Designing a minibinder against Protease I

Target, Protease I: MGGIVLKALILSADNFEDQELFYPFNRLKEEGIIVKVASLKQGIITGEYGYSINVDMTFNEVDPKDFDILILPGGKAPEKVRLEEKALEIARHFFRENKLVGAICHGGQTLISAGVIEGRKATCYIGIRDDMKCAGVLYEDKEVVVDGNLITSRHPRDLYAFGRELVKKIHKLL

Starting binder: GDEDLSEEEAREAWAAFYDRMYAALDKTDDKETQKAIMDIAFEVMALSFTMPRRAVRELTAALREIEREVRRQ

Predicted structure:
């Protein structure tokens, strides 16, 4: 109960969607959660609209056992993240251990590549709907879909609902 | 007026703001204008963590100013 500090990991890369990364980053910090950003290389990553964030660790430096929450923002970044085997192994760990995962917009692309999304209820950006369905997702067109450990949303207009459901799950972990 | 918003009304106001903000972003290729729009969206984000629900309606006024700026492009 008291004294436990949850840790969240964001997997992203250059050309992330600026609101989809920073909203959950800041929302989780407001809950007292330690939030780390992982990417392909050390340095900074910059969003589609010019907002930058420091990379805390490369994917290779991540030990997924150290984290309680995984966040997968969208934009064009998932096209790069999904190609990194270490990023896919991190996602597989979270699903194997039934740990909380939030994905928004194109973020589901990484879950497709990790092979963890078949049979799950989820939503996504409309432009990857058919890809999700072909991967075996039980697609729902809703602002947020909660399926056990998996919370998904479509795009920035859904961030309020996405954040609400994340916080609900987090409060059950405390 | 400035009545308190229900949770549902706050969620809808948020969704409407983001829809209009991204619509404004789509109307311009000018990077300086896109950055200015996104800067306002980040100020909205910061306020949303501490604002009363009714203050969300003030977001629409800020967005209208962005839309006027875009139209002048």
């Amino acid at each position: 109960m008291g004294g436990i500090v949850l840790k969240a990991l964001i997997l992203s890369a250059d050309n992330f969607e600026d609101q989809e990364l920073f909203y959950p980053f800041n929302r989780l910090k407001e809950e007292g959660i330690i939030v780390k950003v992982a990417s392909l290389k050390q340095g900074i990553i910059t969003g589609e609209y010019g907002y930058s964030i420091n990379v805390d660790m490369t994917f290779n430096e991540v030990d997924p056992k150290d984290f309680d929450i995984l966040i997968l923002p969208g934009g064009k970044a998932p096209e790069k993240v999904r190609l990194e085997e270490k990023a896919l192994e991190i996602a597989r760990h979270f699903f194997r251990e039934n740990k909380l995962v939030g994905a928004i917009c194109h973020g589901g692309q990484t879950l497709i590549s990790a092979g963890v999304i078949e049979g799950r209820k989820a939503t996504c950006y409309i432009g990857i709907r058919d890809d999700m369905k072909c991967a075996g997702v039980l697609y729902e067109d809703k602002e947020v879909v909660v399926d056990g450990n998996l919370i998904t949303s479509r795009h920035p207009r859904d961030l309020y609902a996405f954040g609400r459901e994340l916080v609900k799950k987090i409060h059950k972990l405390l | 007026g400035d009545e308190d918003l229900s949770e549902e009304e706050a969620r809808e106001a948020w969704a409407a703001f983001y829809d209009r903000m991204y619509a404004a972003l789509d109307k311009t290729d000018d990077k300086e204008t896109q950055k200015a729009i996104m800067d306002i969206a980040f100020e909205v984000m910061a306020l949303s963590f501490t604002m009363p629900r009714r203050a969300v309606r003030e977001l629409t006024a800020a967005l209208r100013e962005i839309e006027r700026e875009v139209r002048r492009q």

All structures and binding outcomes described here are computed, and none is measured.

1. Q: In the starting binder, R11 forms a salt bridge with target E143 and touches Y160, M45 rests against target F22 and Y23, and F49 meets target Y23, N26, R27 and E30. What does R11S/M45A/F49L do? A: Predicted affinity is essentially unchanged, and the starting design remains the baseline. S11 keeps target Y160, A45 only grazes the surface, and L49 keeps target E30. The lost contacts seem dispensable, although opposing effects could be cancelling.

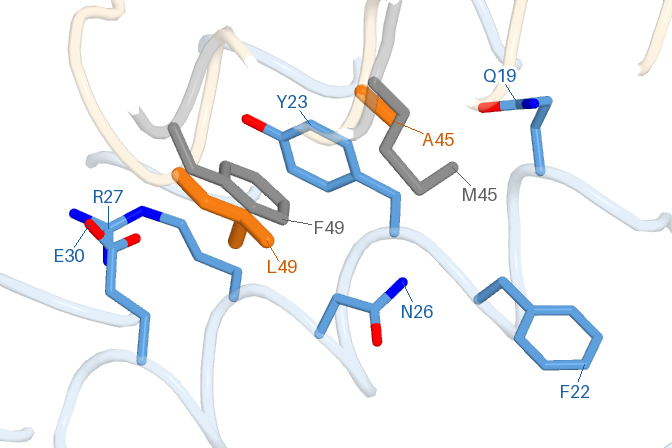
F49L and M45A near target F22, Y23, R27 and E30, with old side chains gray, new ones orange and target residues blue. These views use one predicted model apiece and draw its polar contacts as dashes; the text counts only contacts that most of the models share.

2. Q: On the binder's first helix, Y18 hydrogen-bonds to target Q19 and Y22 to target E17, and both lie against target P156. How does Y18H/Y22S fare? A: It ranks far worse and is dropped. The calculation cannot place this variant reliably on the target. The smaller side chains probably cannot replace tyrosine's combination of a broad ring and a far-reaching hydroxyl, though either mutation could be responsible.

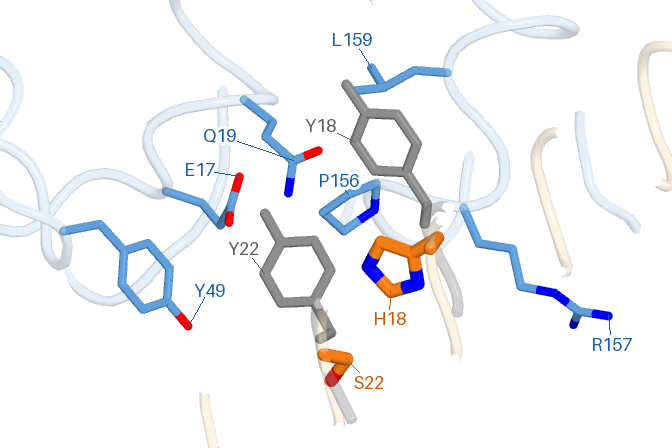
Y18H and Y22S with target E17, Q19, Y49, P156 and R157.

3. Q: Binder E7 hydrogen-bonds to target Y160, Y18 sits against target Q19, P156 and R157, and L25 touches target Y49. What follows from E7D/Y18A/L25K? A: By the model, the variant is much less likely to bind, so the baseline stands. No dependable bound arrangement emerges. Loss of the Y18 ring, shared with variant 2, is a plausible cause, but the shorter acid and the new lysine may contribute.

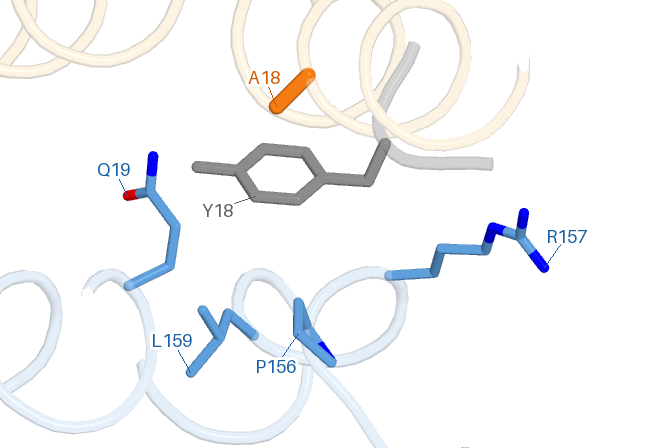
Y18A among target Q19, P156, R157 and L159.

4. Q: Binder M45, on the second helix, contacts target F22 and Y23, while L47 and the loop residue S48 have no lasting target contact. What is the effect of M45E/L47E/S48Y? A: Predicted affinity increases, and this becomes the baseline. E45 hydrogen-bonds to target Q19 while still touching Y23, E47 stays free, and both Y48 and binder A10 reach target Y160. Binder Y18 loses its hydrogen bond to target Q19. A carboxylate suits the glutamine's amide, and the added ring suits an aromatic neighbour, so either could explain the gain.

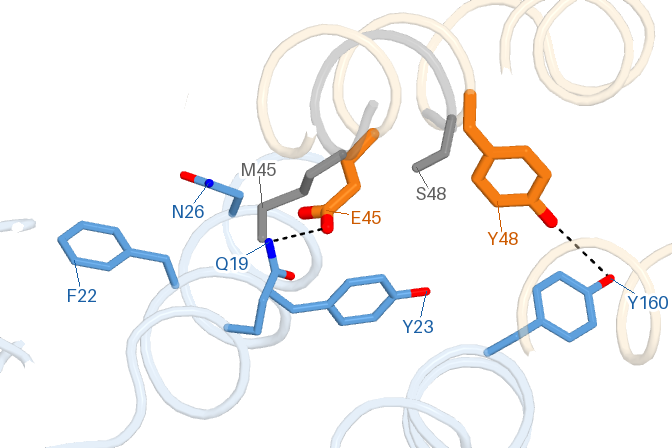
M45E and S48Y beside target Q19, F22, Y23 and Y160.

5. Q: Binder R11 still pairs with target E143 and leans on Y160, whereas T60, on the third helix, makes no stable contact. How does R11V/T60D compare? A: The calculation favors it, and both mutations carry forward. V11 touches the same target residues without the salt bridge, and D60 remains off the interface. A compact, neutral side chain may suit a site near the positive target R164, although an indirect effect of D60 cannot be excluded.

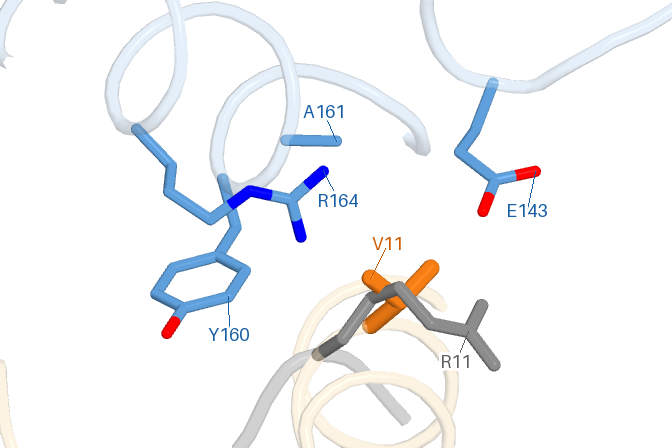
R11V with target E143, Y160, A161 and R164.

6. Q: Binder A10 lies against target Y160, and neither E8 nor T50 has a regular partner on the target. What happens with E8D/A10Q/T50F? A: Predicted affinity falls sharply, and the variant is set aside. Q10 adds a hydrogen bond to target Y160, D8 and F50 find no partner, and binder V11 loses target E143. These contacts hardly explain so large a fall. One possibility is a less stable first helix, since aspartate supports helices less well than glutamate.

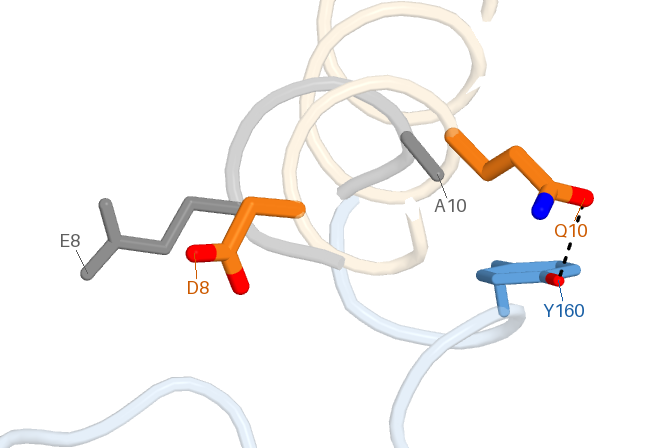
A10Q and E8D shown with target Y160.

7. Q: Binder A15 touches target R157, F42 nestles among target Q19, F22 and Y51, and F49 meets target R27. Where does A15Y/F42T/F49W rank? A: Far worse than the baseline, which is kept. Each new side chain makes a hydrogen bond: Y15 to target E143, T42 to target Y51 and W49 to target Y23. However, the aromatic packing of F42 disappears, and binder A10 and V11 also lose contacts. The new polar bonds apparently cannot make up for that packing.

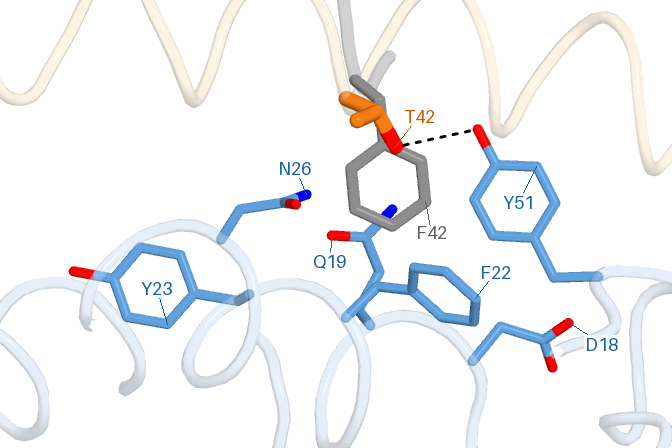
F42T amid target D18, Q19, F22 and Y51.

8. Q: Binder D19 forms a salt bridge with target R157, while A41 brushes target Q19 and E45 hydrogen-bonds to it. What does D19Q/A41S/E45M do? A: It is strongly disfavored by the calculation and is not adopted. The binder's new Q19 hydrogen-bonds to target R157, S41 bonds to target Q19, and M45 returns to target Y23. Removing the acids is the likely cost, since a neutral amide offers arginine no opposite charge and methionine cannot reproduce the E45 hydrogen bond.

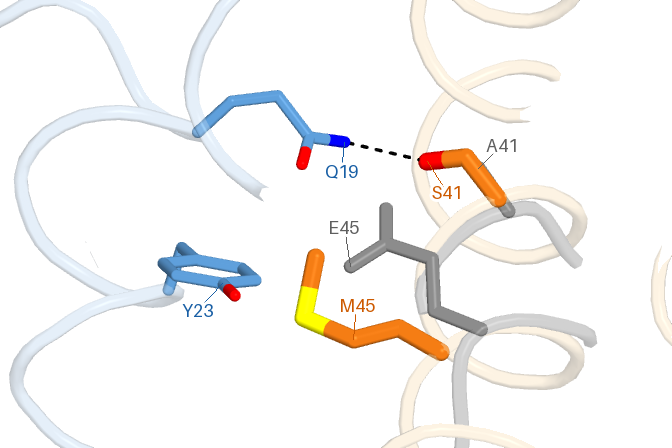
E45M and A41S next to target Q19 and Y23.

9. Q: Binder E8 has no persistent target contact, and F49, in a loop, rests on target R27. How does E8D/F49P turn out? A: Predicted affinity decreases, leaving the baseline in place. P49 still touches target R27, D8 touches nothing consistently, and binder D39 loses its packing against target Y51. The contacts offer little explanation. Proline may constrain the loop, or E8D, also present in variant 6, may weaken the helix.

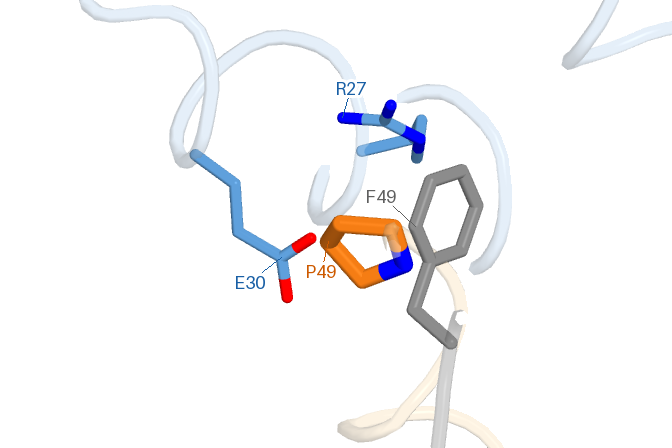
F49P near target R27 and E30, with the old binder superimposed on the new pose.

10. Q: Binder A41 skims target Q19, E45 hydrogen-bonds to that same residue, and F49 contacts target R27. What comes of A41F/E45L/F49L? A: The model finds this variant much less likely to bind, and it is discarded. F41 lies against target Q19, L45 against target Y23 and L49 against target E30. As F49L was tolerated in variant 1, suspicion falls on exchanging the polar partner of target Q19 for hydrophobic bulk.

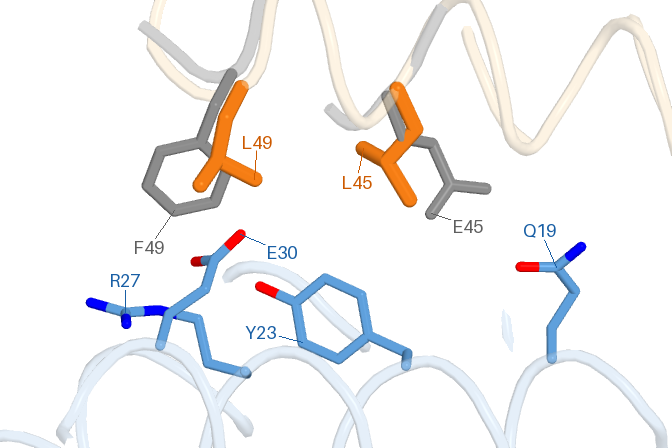
F49L and E45L with target Q19, Y23, R27 and E30.

11. Q: Binder A16 makes no sustained contact, and Q34 touches target Y49. What is the result of A16E/Q34K? A: The ranking is about level, so the baseline is unchanged. Neither new side chain holds on to the target, while the binder's K35 and D39 gain backbone hydrogen bonds with target Y51. The Q34 contact appears to matter little.

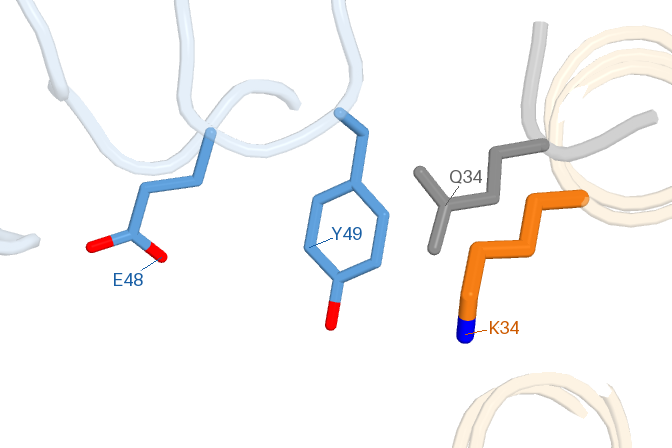
Q34K beside target E48 and Y49.

12. Q: Binder Q34 meets target Y49, E45 hydrogen-bonds to target Q19, and F49 meets target R27. How does Q34K/E45Q/F49G perform? A: It ranks worse and is not kept. K34 retains target Y49 and Q45 retains the hydrogen bond, but G49 only brushes target E30, and binder E7 loses a salt bridge with target R164. The charge at position 45 may matter beyond its hydrogen bond, or glycine may make the loop too flexible.

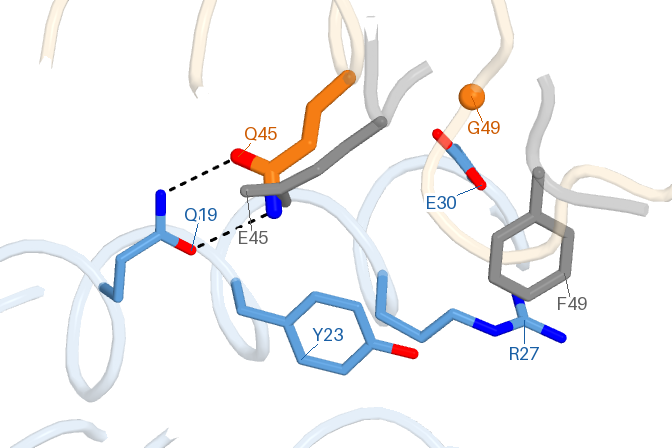
E45Q and F49G near target Q19, Y23, R27 and E30.

13. Q: Binder D19 pairs with target R157, while K35 and D39 both lie against target Y51, with D39 also hydrogen-bonding to it. What does D19W/K35Y/D39I bring? A: A large decrease in predicted affinity, so the baseline stays. The model settles on no trustworthy placement. Tryptophan cannot form the salt bridge, nor isoleucine the hydrogen bond, and the added bulk may crowd both helices. The individual costs cannot be separated.

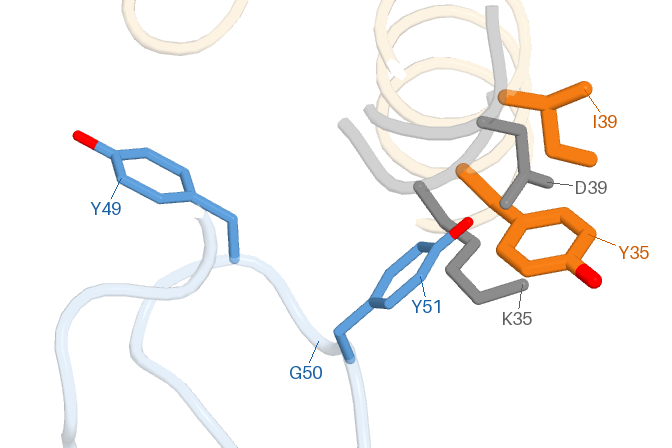
K35Y and D39I by target Y49, G50 and Y51, with the variant overlaid on the earlier design's pose.

14. Q: Binder M21 touches target Q19, Q34 touches target Y49, and I66, on the third helix, has no stable target contact. What happens with M21T/Q34K/I66L? A: Predicted affinity rises, and all three mutations enter the baseline. K34 keeps target Y49, while T21 and L66 make no lasting contact. Binder Y22 now reaches target Q19, K35 reaches target G50, and F42 replaces M38 against target D18. Since Q34K brought no evident gain earlier, T21 or L66 may be letting the helices settle more favorably.

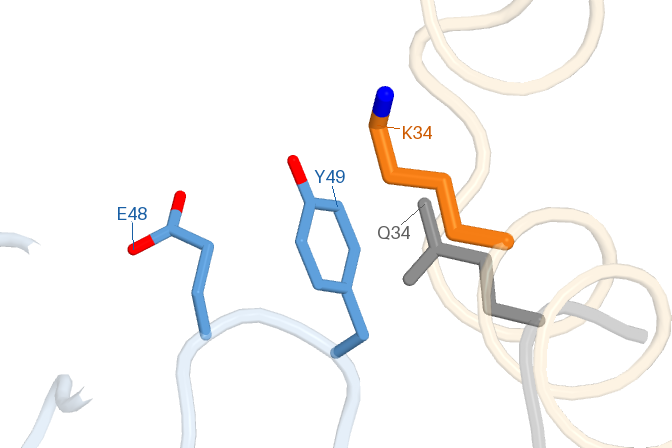
Q34K with target E48 and Y49.

15. Q: Binder V11 contacts target E143 and Y160, and Y22 hydrogen-bonds to target E17 while touching Q19, Y49 and P156. How does V11E/Y22N fare? A: The calculation heavily disfavors it, and it is dropped. E11 gains a salt bridge with target R164 but sits near the like charge of target E143. N22 bonds to target Q19 and gives up the tyrosine's other contacts, and binder K35 and M38 lose target Y51. Both repulsion and the missing ring are plausible costs.

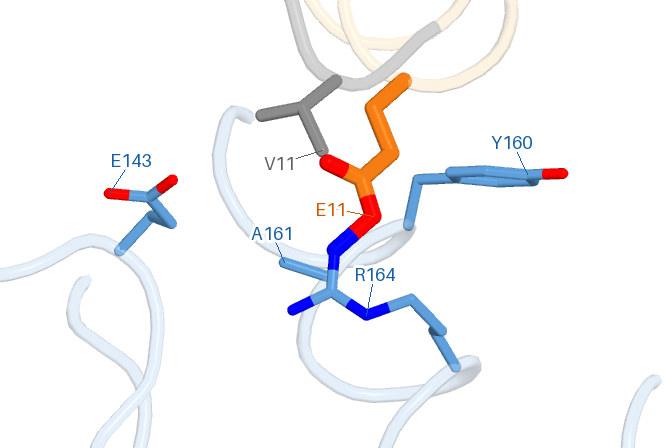
V11E among target E143, Y160, A161 and R164.

16. Q: Binder Y18 fits against target Q19, P156, R157 and L159, and D39 hydrogen-bonds to target Y51. What is the effect of Y18F/D39E? A: The variant is less likely to bind, by the model, and the baseline holds. F18 preserves the ring's contacts and adds target Y23, whereas E39 no longer engages the target. This suggests that glutamate is too long at position 39, although a cost from removing the Y18 hydroxyl remains possible.

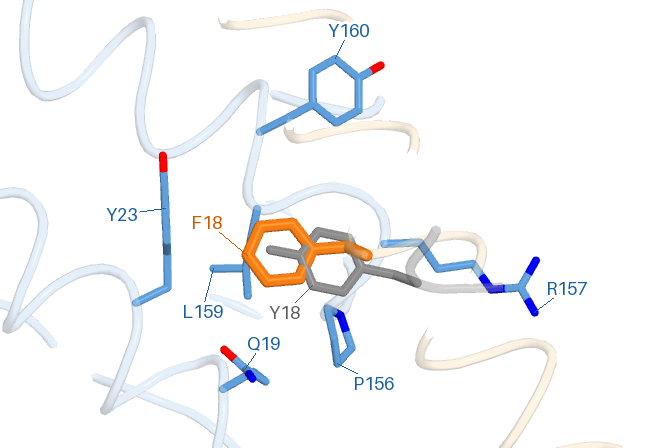
Y18F with target Q19, Y23, P156, R157 and L159.

17. Q: Binder K35 runs along target G50 and Y51, and E45 hydrogen-bonds to target Q19. Where does K35Q/E45D land? A: Predicted affinity falls steeply, and neither mutation is retained. Q35 keeps the lysine's contacts and adds a hydrogen bond to the backbone of target G50. D45 loses target Q19 and merely grazes Y23. Aspartate is probably too short, which would mean that charge alone is insufficient here, though losing the lysine's charge may also count.

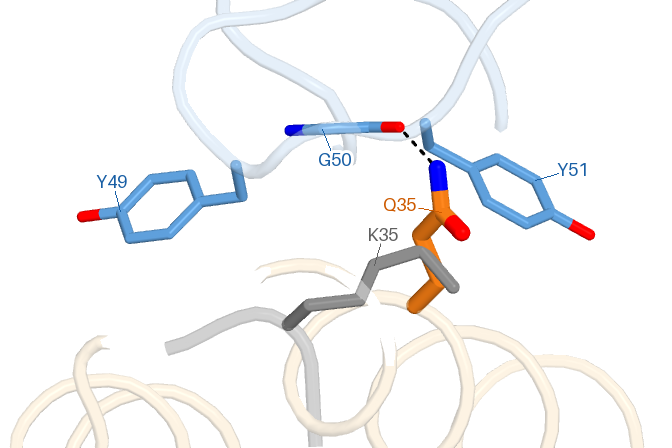
K35Q alongside target Y49, G50 and Y51.

18. Q: Binder Y18 contacts target Q19, P156, R157 and L159, D19 pairs with target R157, and E45 bonds to target Q19. What does Y18V/D19L/E45Y do? A: It ranks far worse and is set aside. No reliable complex is predicted, so the new contacts are unknown. Removing a ring and two acids together probably strips away both packing and polar anchoring, in line with earlier variants at these positions.

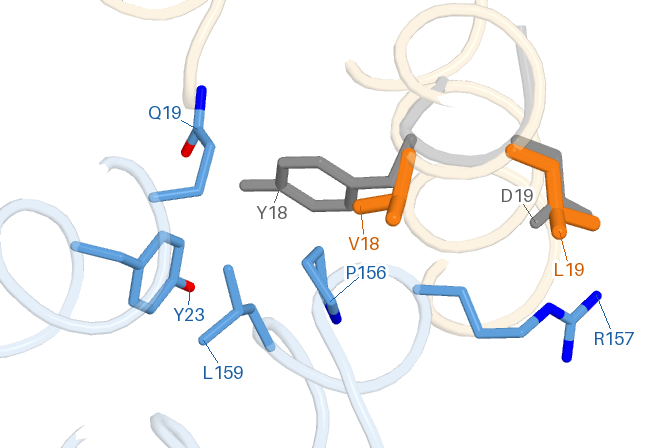
Y18V and D19L near target Q19, P156, R157 and L159, with the variant superimposed on the earlier design's pose.

The best design overall is variant 14, which carries R11V/M21T/Q34K/M45E/L47E/S48Y/T60D/I66L, accumulated from variants 4, 5 and 14. It ranks far better than the start, and its interface is predicted with confidence.

Final binder: GDEDLSEEEAVEAWAAFYDRTYAALDKTDDKETKKAIMDIAFEVEAEYFTMPRRAVRELDAALRELEREVRRQ

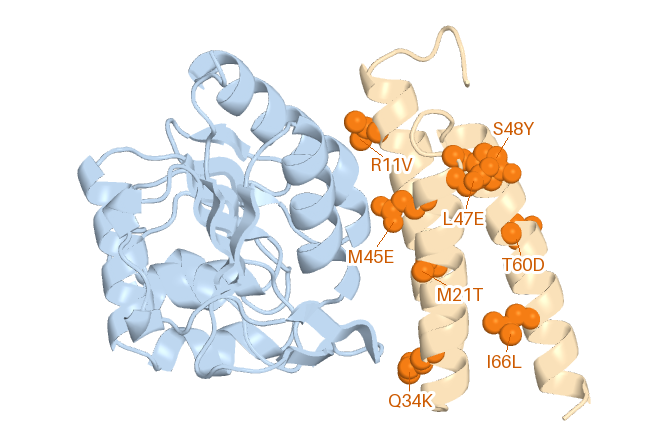
The whole final complex, with the target pale blue, the binder pale orange and side chains that differ from the start as orange spheres.

The predictions favor a binder that presents aromatic rings and well-placed acids from two helices, though every variant combines mutations, so each preference is an inference. On the first helix, they favor a large ring at position 18 against target Q19, P156, R157 and L159, a tyrosine at 22 that reaches target E17 and Y49, and an aspartate at 19 opposite target R157. Binder A10, V11 and W14 cover target Y160, with a compact neutral residue apparently suiting position 11, and binder E7 pairs with target R164.

On the second helix, they favor hydrophobic M38 and aromatic F42 against target Q19 and Y51, with F42 also meeting target F22. Acid length appears to matter: aspartate at 39 for target Y51, but glutamate at 45 for target Q19. Binder position 34 accepts glutamine or lysine.

The calculations disfavor variants that shrink the rings at binder positions 18, 22 or 42, replace the acids at 19, 39 or 45, or put proline or glycine at 49. Extra hydrogen bonds are no guarantee of higher predicted affinity, especially when existing packing or a salt bridge is given up to make them.